Scientist: What surface of the target does the binder cover?

Colleague: The target is bS16, a small ribosomal subunit protein from a Planctomycetota bacterium. The binder, a helical minibinder of 93 residues, lies across arginine-rich strands, neighboring loops and a helical stretch with exposed hydrophobic side chains. Every structure here is computed, and every gain, loss or lack of change is likewise an estimate rather than a measurement.

Scientist: The target sequence is MAVRIRLTRYGKKNRSYSRVAVFDSRSRRDGRYLECLGGYDPLVKDPAKKLTVNVERLQHWVRHGARPTPNLEKILEHCGVSLQSPPPAKAAPVKPSAKK

The starting binder is SPESLIEVIMAMIMEIFVDLLLENGVDEKELDELDELWDRLSVKDKKKVLIKLIKEIKKYAKETGSKKAFETYGFMSKLLKQMEKAEEEEENQ

Co-folded model of the target and the binder:
């Protein structure tokens, strides 16, 4: 995979804010990201408030093969953000109880 | 869970350090290698690495006067204290 999703610092001010952004590793030479998905403040304690990310766009990129860094995966999971589209709740009622 | 919180805090500290590396010219290939090495470390070894890194960043900030390095040190130190609190709560179960 040549497309990564990672945190990067937002600006040069005295802040801990980071952006969640999509990068093409082969064309990062000028620091441009393909898309900014949102922001992240690691110092906020409430997981629901640490991360402001466009989940639809995140899941779109992951579905198309973008890979979040391992650390970003842990952060997203902690904040309750799924990397996959919801299981096809719109596809069918779940009746696969045959596994037991 | 407390274990999940500890790992997340360490991940957050590492990402702050990675941002300092980007400012100092570390390229994407080197970052991918670092991400992989970091991911393979045990929780215990990750903690040892972070403590050592925080000390080295403080030293670097003092030697260079870099404002970003001082900020990085401050953010990493604050999060390390949160991680230590989470560890103490887990041990006192």
């Amino acid at each position: 995979m040549a497309v990564r999703i990672r945190l990067t610092r937002y600006g040069k001010k005295n802040r801990s804010y980071s952006r969640v952004a999509v990068f093409d590793s082969r064309s990062r030479r000028d620091g441009r990201y393909l898309e900014c998905l949102g922001g992240y403040d690691p110092l906020v304690k409430d997981p629901a408030k640490k991360l402001t990310v466009n989940v639809e766009r995140l899941q779109h990129w992951v579905r198309h093969g973008a890979r979040p860094t391992p650390n970003l995966e842990k952060i997203l999971e902690h904040c309750g953000v799924s990397l996959q589209s919801p299981p096809p709740a719109k596809a069918a009622p779940v009746k696969p109880s045959a596994k037991k | 869970s407390p274990e999940s919180l500890i790992e997340v805090i360490m991940a957050m500290i590492m990402e702050i350090f990675v941002d300092l590396l980007l400012e100092n010219g570390v390229d994407e290939k080197e970052l991918d290698e670092l991400d992989e090495l970091w991911d393979r470390l045990s929780v215990k070894d990750k903690k040892k690495v972070l403590i050592k890194l925080i000390k080295e960043i403080k030293k670097y900030a003092k030697e260079t006067g870099s404002k970003k390095a001082f900020e990085t040190y401050g953010f990493m130190s604050k999060l390390l204290k949160q991680m230590e609190k989470a560890e103490e709560e887990e041990e006192n179960q």

Each round mutates the template, meaning the best binder so far. What happens with Glu15Gly in helix 1 and Asp39His in helix 2?

Colleague: The pair is predicted to destabilize the complex severely, leaving no reliable pose. In the template, Glu15 rests against target Leu7 and hydrogen-bonds to target Asn71, while Asp39 forms a salt bridge with target Lys74. Both carboxylates disappear at once, so neither mutation can be singled out.

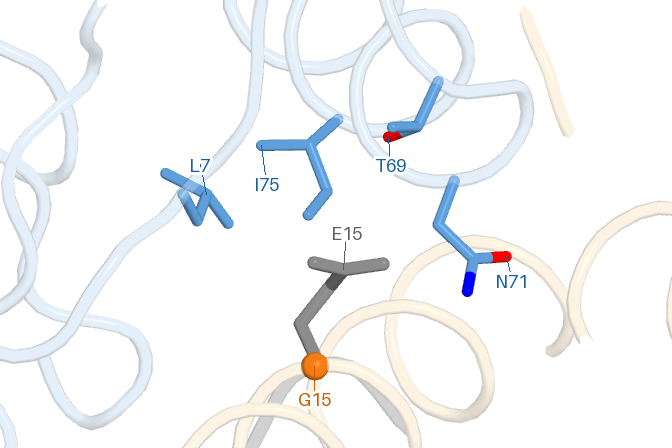
Glu15Gly overlaid on the template's pose near target Leu7 and Asn71, with the old side chain gray, the new one orange and target residues blue. Here and below, any dashes link polar atoms that lie close in one sampled model; only those that persist from model to model count as bonds in the text.

Scientist: What about Glu28Met, in helix 2?

Colleague: That gives a better predicted binder, which becomes the template. Glu28 touches target Ser25 and pairs with target Arg28. Methionine gives up that salt bridge and lies against target Phe23, while binder Asp32 settles against target Arg4. Covering an aromatic ring is probably worth more here than an exposed charge pair.

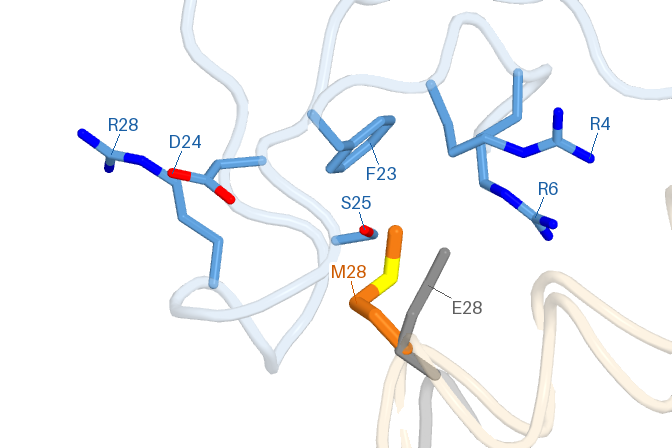
Glu28Met with target Phe23, Ser25 and Arg28.

Scientist: And Leu22Asn in helix 1 with Glu71Gly in helix 4?

Colleague: Together they are expected to hurt badly. Leu22 only grazes target Arg6, Thr8 and Asp30, and Glu71 grazes target Arg9 and Lys13. Asparagine keeps a faint touch on Thr8, and glycine makes no lasting contact. The binder shifts, losing its packing on target Ile75 from Val8 and Ala11, and its bridge to target Lys74. This round cannot apportion the damage.

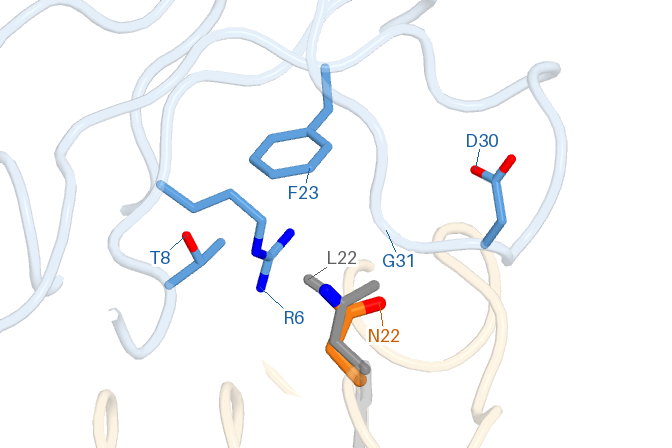
Leu22Asn with target Arg6, Thr8 and Asp30.

Scientist: How does Met14Gln, in helix 1, fare?

Colleague: It is a far poorer predicted binder, with no dependable placement on the target. Met14 merely brushes target Asn71, so its contacts don't explain this. Perhaps it supports the binder's own fold.

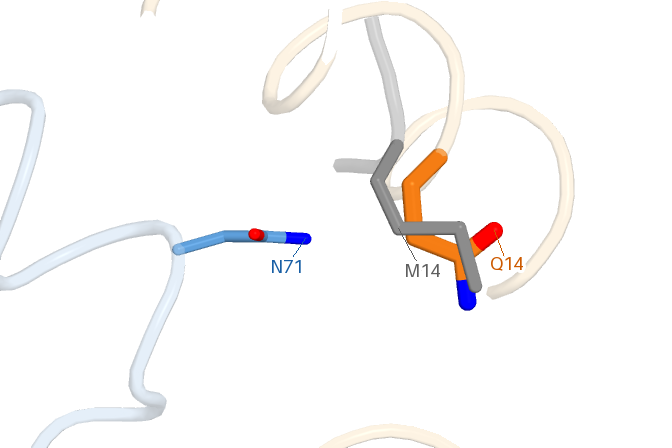
Met14Gln beside target Asn71.

Scientist: What does Ala11Gly do, in the same helix?

Colleague: It is predicted to destabilize the complex. The alanine methyl sits against target Asn71 and Ile75, whereas glycine hardly reaches Asn71 and misses Ile75. Glycine also favors helices less, which may add to the cost.

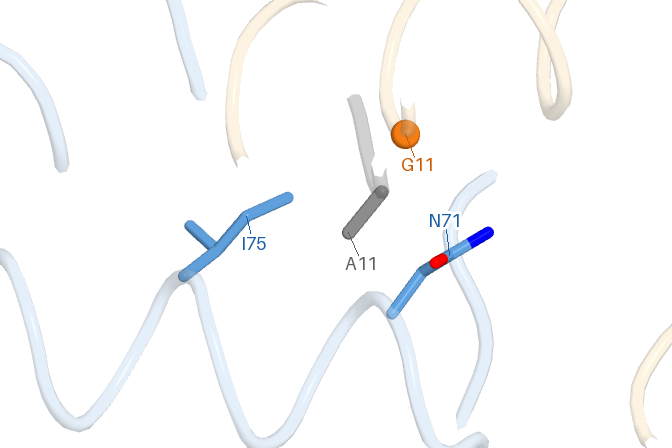
Ala11Gly with target Asn71 and Ile75.

Scientist: And Glu71Gly by itself?

Colleague: Predicted binding is about the same, and the template stays. Glutamate only skims target Arg9 and Lys13, and glycine still skims Arg9. That suggests the earlier pair's loss comes from Leu22Asn, alone or in combination.

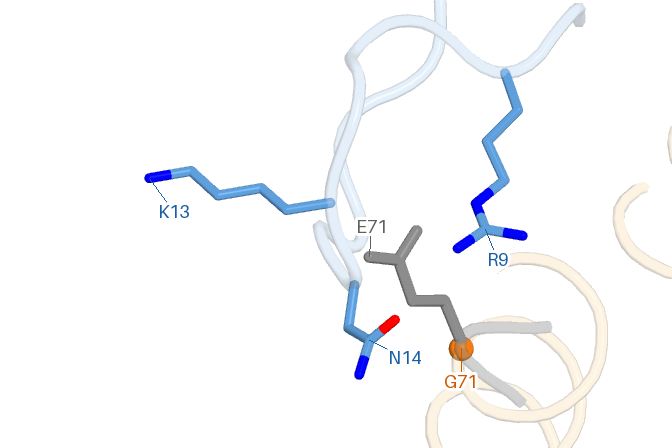
Glu71Gly with target Arg9 and Lys13.

Scientist: Suppose helix 1 takes both Met12Trp and Met14Ser.

Colleague: Expect them to hurt greatly, as no credible pose emerges. Met12 normally nestles among target Tyr40, Pro42 and Ile75, where a rigid indole may not fit. But Met14, at the edge of target Asn71, has already proved sensitive, so tryptophan need not be the cause.

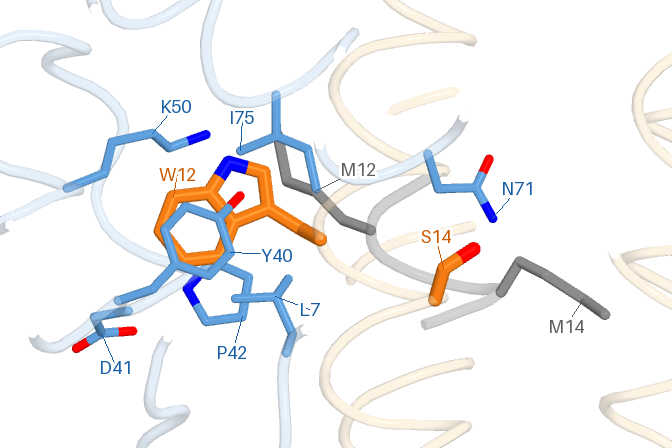
Met12Trp and Met14Ser overlaid on the template's pose near target Tyr40, Pro42, Asn71 and Ile75.

Scientist: What about Phe75Glu, in helix 4?

Colleague: The result is a poorer predicted binder. The phenylalanine lies against target Arg15 and Ser16. Glutamate gains a salt bridge to target Arg9 and a hydrogen bond to Ser16, but binder Leu79 loses target Pro42. The new polar contacts apparently cannot replace the ring's packing.

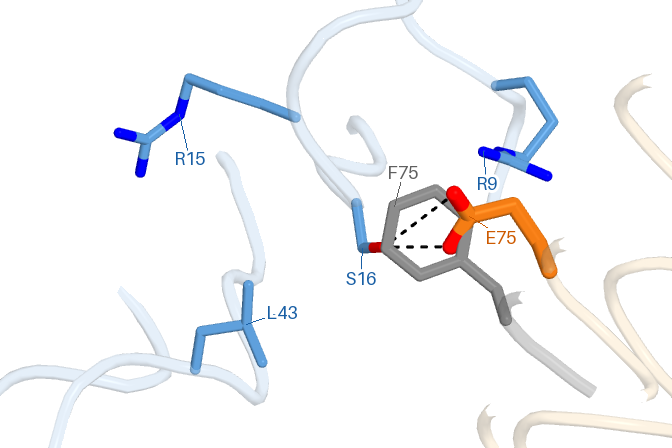
Phe75Glu with target Arg9, Arg15 and Ser16.

Scientist: And Leu22Arg with Lys68Ser, in helices 1 and 4?

Colleague: This pair is predicted to stabilize the complex, and both mutations enter the template. Where leucine scarcely meets the target, Arg22 hydrogen-bonds to its Thr8 and leans on its Phe23. Serine removes a positive charge that sits close to target Arg9, which now pairs with binder Glu23. Binder Glu15 also trades its hydrogen bond to target Asn71 for one to the backbone of target Leu7. Added reach and relieved repulsion are both plausible reasons, and the round doesn't separate them.

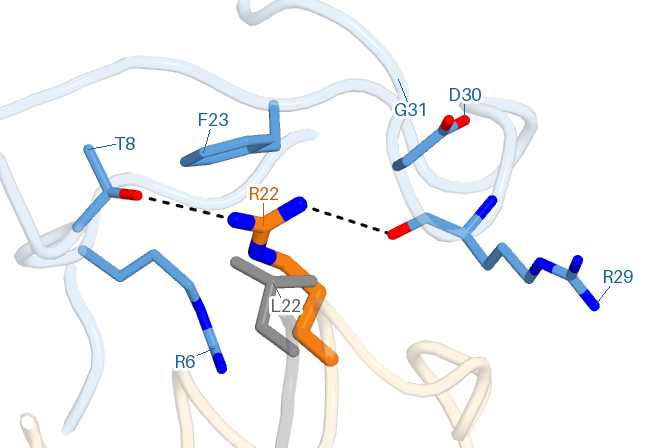
Leu22Arg with target Thr8, Phe23 and Gly31.

Scientist: How does Ala11Gly behave on this template?

Colleague: Here it is expected to hurt a great deal. The packing on target Asn71 and Ile75 again dwindles, and binder Glu15 and Glu23 lose their links to target Leu7 and Arg9. Salt bridges appear with target Arg4, Arg9 and Lys74, yet seemingly don't compensate for the missing methyl.

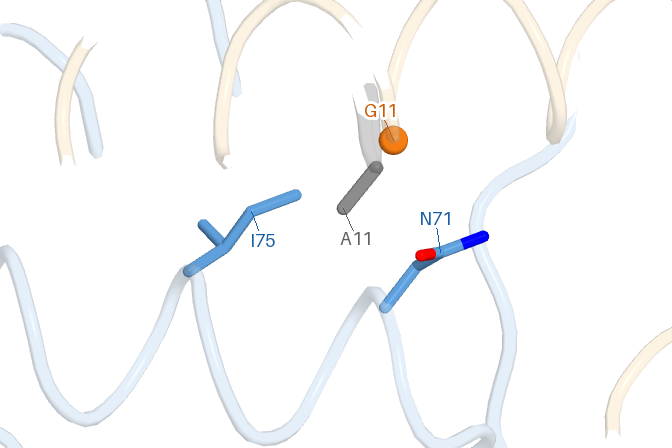
Ala11Gly next to target Asn71 and Ile75.

Scientist: What follows from Met12Asn?

Colleague: A much poorer predicted binder. Asparagine hydrogen-bonds to target Tyr40 and touches target Pro42, but gives up methionine's contact with target Ile75. The binder moves, and its Glu15 lets go of the target Leu7 backbone. This patch seems to need a longer, nonpolar side chain.

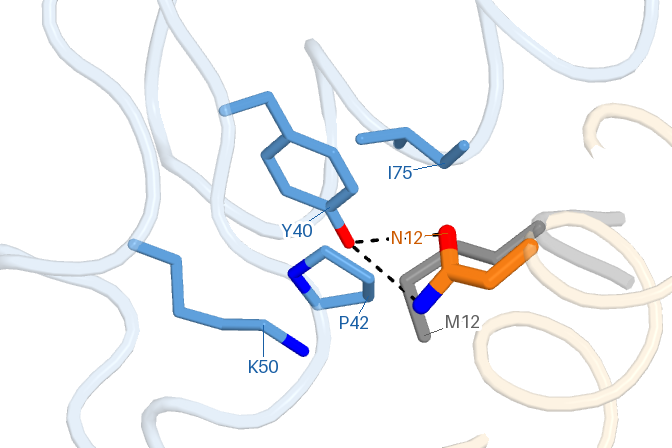
Met12Asn with target Tyr40, Pro42 and Ile75.

Scientist: And Met14Leu?

Colleague: It is predicted to destabilize the complex strongly. Both side chains just brush target Asn71, though binder Glu15 switches its hydrogen bond from the target Leu7 backbone to Asn71. Direct contacts explain little. Since leucine fares badly as well as glutamine, hydrophobicity alone isn't enough, and methionine's unbranched shape may help seat the helix.

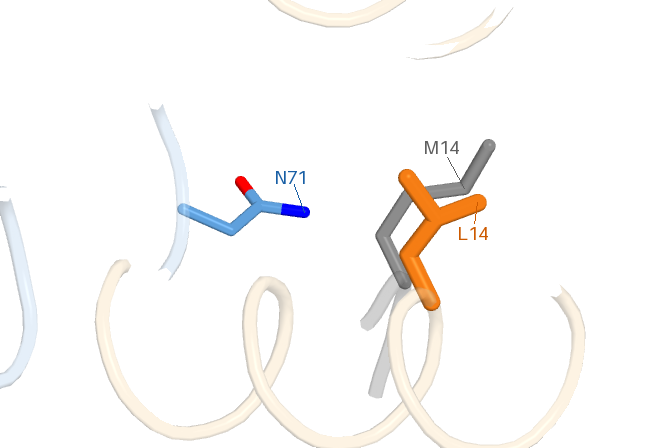
Met14Leu beside target Asn71.

Scientist: What does Glu15Asp do?

Colleague: It is expected to hurt. Glu15 hydrogen-bonds to the target's Leu7 backbone and Thr69, and rests against its Leu7 and Asn71. Aspartate retains only the packing on Leu7, and binder Ala11 loses target Ile75. The charge is unchanged, so the side chain is probably just too short.

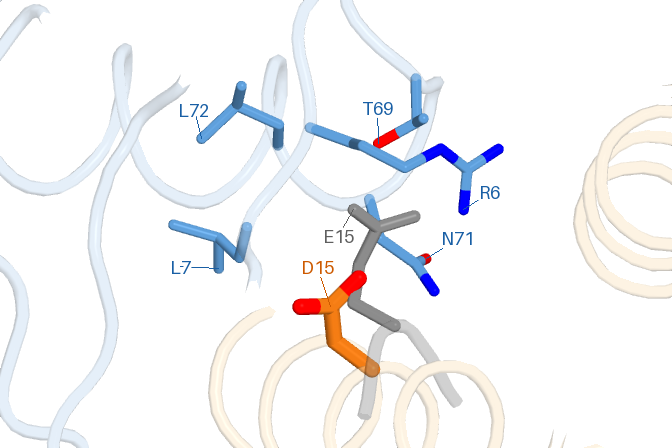
Glu15Asp with target Leu7, Thr69 and Asn71.

Scientist: And Glu23Lys, further along helix 1?

Colleague: No real change is predicted, and it isn't carried forward. The salt bridge to target Arg9 gives way to a hydrogen bond with that residue's backbone. Binder Asp19 stops packing on Arg9, but binder Glu71 picks up a bridge to it, which may offset the charge reversal.

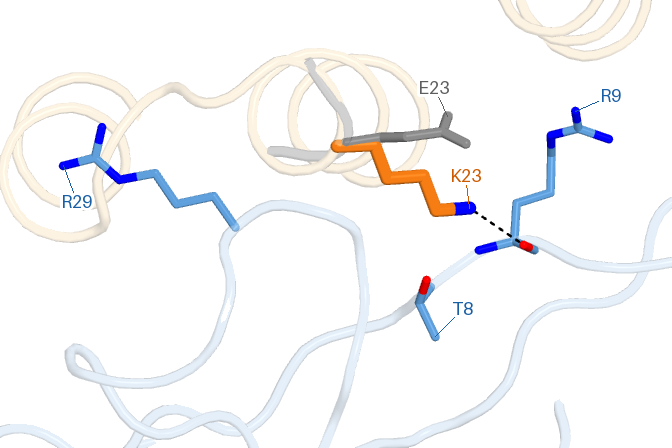
Glu23Lys with target Thr8, Arg9 and Arg29.

Scientist: What about Asp19Glu with Gly25Ser, in helix 1 and the following loop?

Colleague: They make a far poorer predicted binder, without a trustworthy pose. Asp19 hydrogen-bonds to target Thr8 and the backbone of target Arg9, and pairs with that arginine's charge. Gly25 only grazes target Arg29. A longer acid could upset that network, or serine could strain the turn, and either might be responsible.

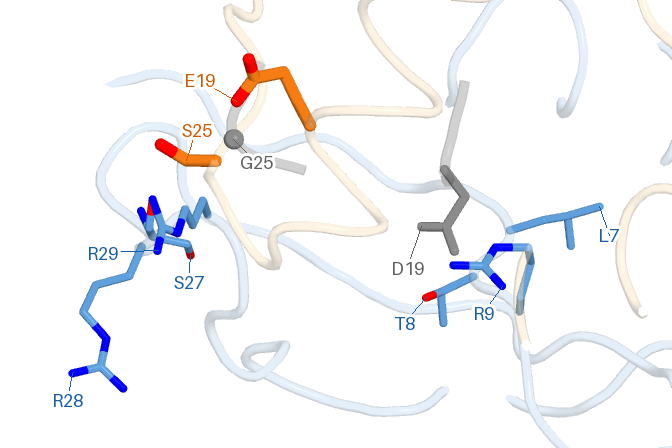
Asp19Glu and Gly25Ser overlaid on the template's pose near target Thr8, Arg9 and Arg29.

Scientist: And Leu5Met with Val8Glu, early in helix 1?

Colleague: Predicted binding is roughly unchanged, so the template stands. Position 5 loses a faint touch on target His78. At position 8, glutamate keeps valine's contact with His78 and exchanges target Ile75 for a hydrogen bond to target Tyr40 and a salt bridge to target Lys50. The gains and losses may simply cancel.

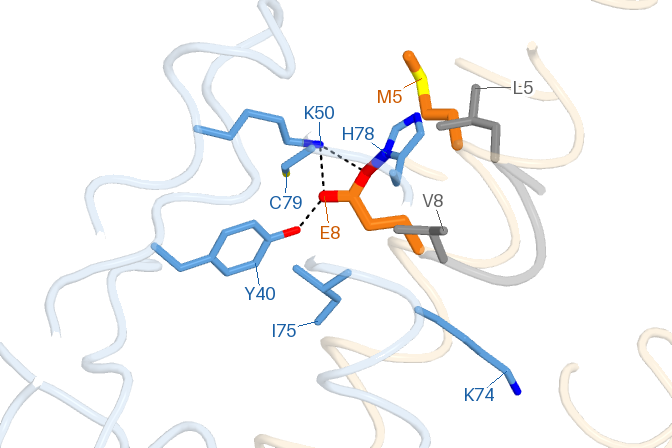
Val8Glu and Leu5Met with target Tyr40, Lys50, Ile75 and His78.

Scientist: How does Glu15Phe fare?

Colleague: It is expected to hurt severely. The ring covers target Leu7, Asn71 and Ile75, but cannot make glutamate's hydrogen bonds. Binder Asp19 and Arg22 also lose theirs to target Thr8, and binder Ala11 loses Ile75. Taken with the aspartate result, this suggests the position needs both reach and a polar tip.

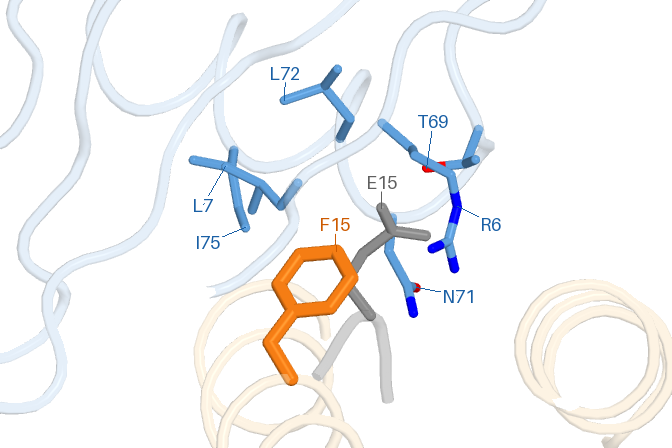
Glu15Phe with target Leu7, Thr69, Asn71 and Ile75.

Scientist: What about Glu7Asp, near the start of helix 1?

Colleague: That is predicted to stabilize the complex, and it joins the template. Neither side chain makes a persistent contact with the target. Binder Leu20 now rests on target Arg9, some distance away, but the contacts offer no clear explanation.

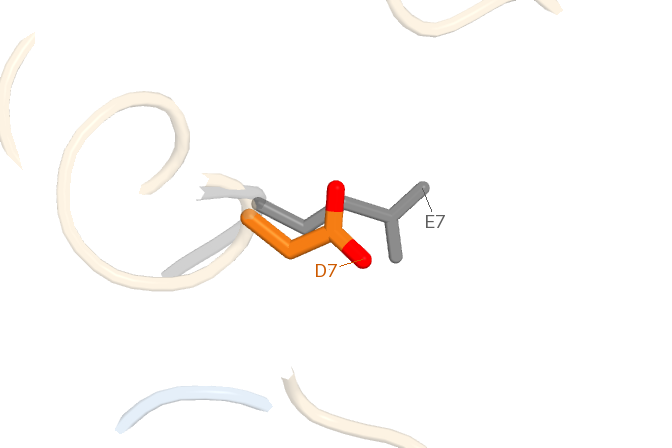
Glu7Asp, with no target residue close enough to be drawn.

Scientist: And Val8Ala with Trp38Phe, in helices 1 and 2?

Colleague: The two are predicted to destabilize the complex substantially. Alanine keeps target His78 but loses target Ile75, and phenylalanine lacks the indole NH that hydrogen-bonds to target Asn71. Binder Ile16 and Leu20 also come away from target Arg9. Both mutations remove a contact, so their shares are unknown.

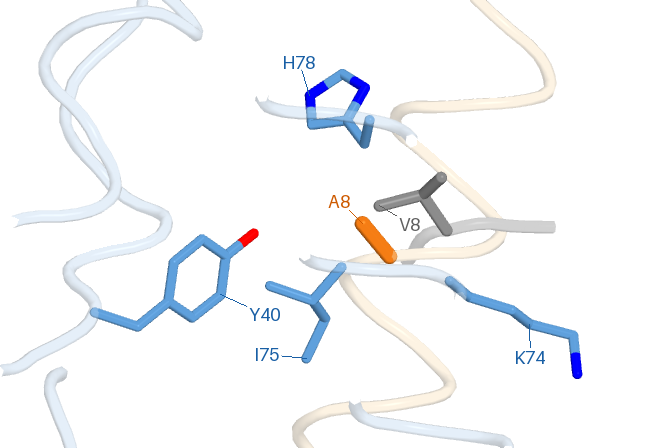
Val8Ala with target Tyr40, Ile75 and His78.

Scientist: Which design comes out best overall?

Colleague: The one carrying Glu7Asp, Leu22Arg, Glu28Met and Lys68Ser. It is a far better predicted binder than the start, with a confidently modelled interface.

Its sequence is SPESLIDVIMAMIMEIFVDLLRENGVDMKELDELDELWDRLSVKDKKKVLIKLIKEIKKYAKETGSKSAFETYGFMSKLLKQMEKAEEEEENQ

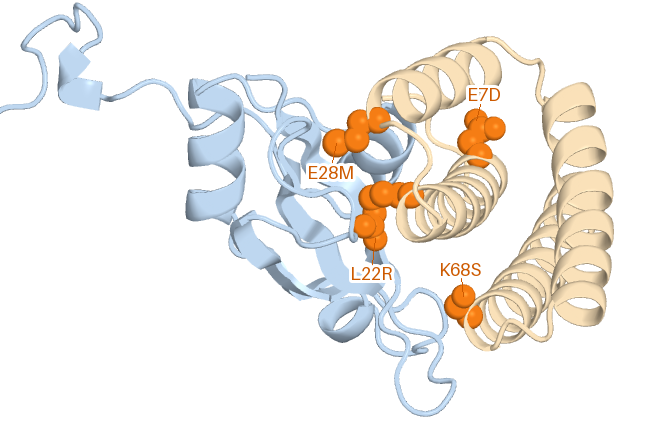
The final complex, with the target pale blue, the binder pale orange and side chains that differ from the start as orange spheres.

Scientist: So what does this target want from a binder?

Colleague: The predictions favor a polar core flanked by nonpolar packing. Binder Glu15 reaches the target's Leu7 backbone and Thr69, while binder Asp19 engages target Thr8 and Arg9. Beside them, the favored design has Arg22 against target Thr8 and Phe23, and serine in place of Lys68 near Arg9, though those two are only supported as a pair.

For packing, the predictions favor Ala11 against target Asn71, Met12 on target Tyr40, Pro42 and Ile75, Met28 on target Phe23, and Phe75 against the target's loops around Ser16 and Leu43. Met14 and Asp7 are preferred for less clear reasons. Binder Asp32, Asp35 and Asp39 meet target Arg4, Arg6 and Lys74, and binder Trp38 bonds to target Asn71, but none of these is varied alone.

The predictions argue against glycine at binder position 11, replacing Met14, shortening Glu15 or making it aromatic, and swapping Met12 or Phe75 for the polar residues tried. Positions 23 and 71 look more tolerant. An extra salt bridge or hydrogen bond is no guarantee of better predicted binding when it costs close packing.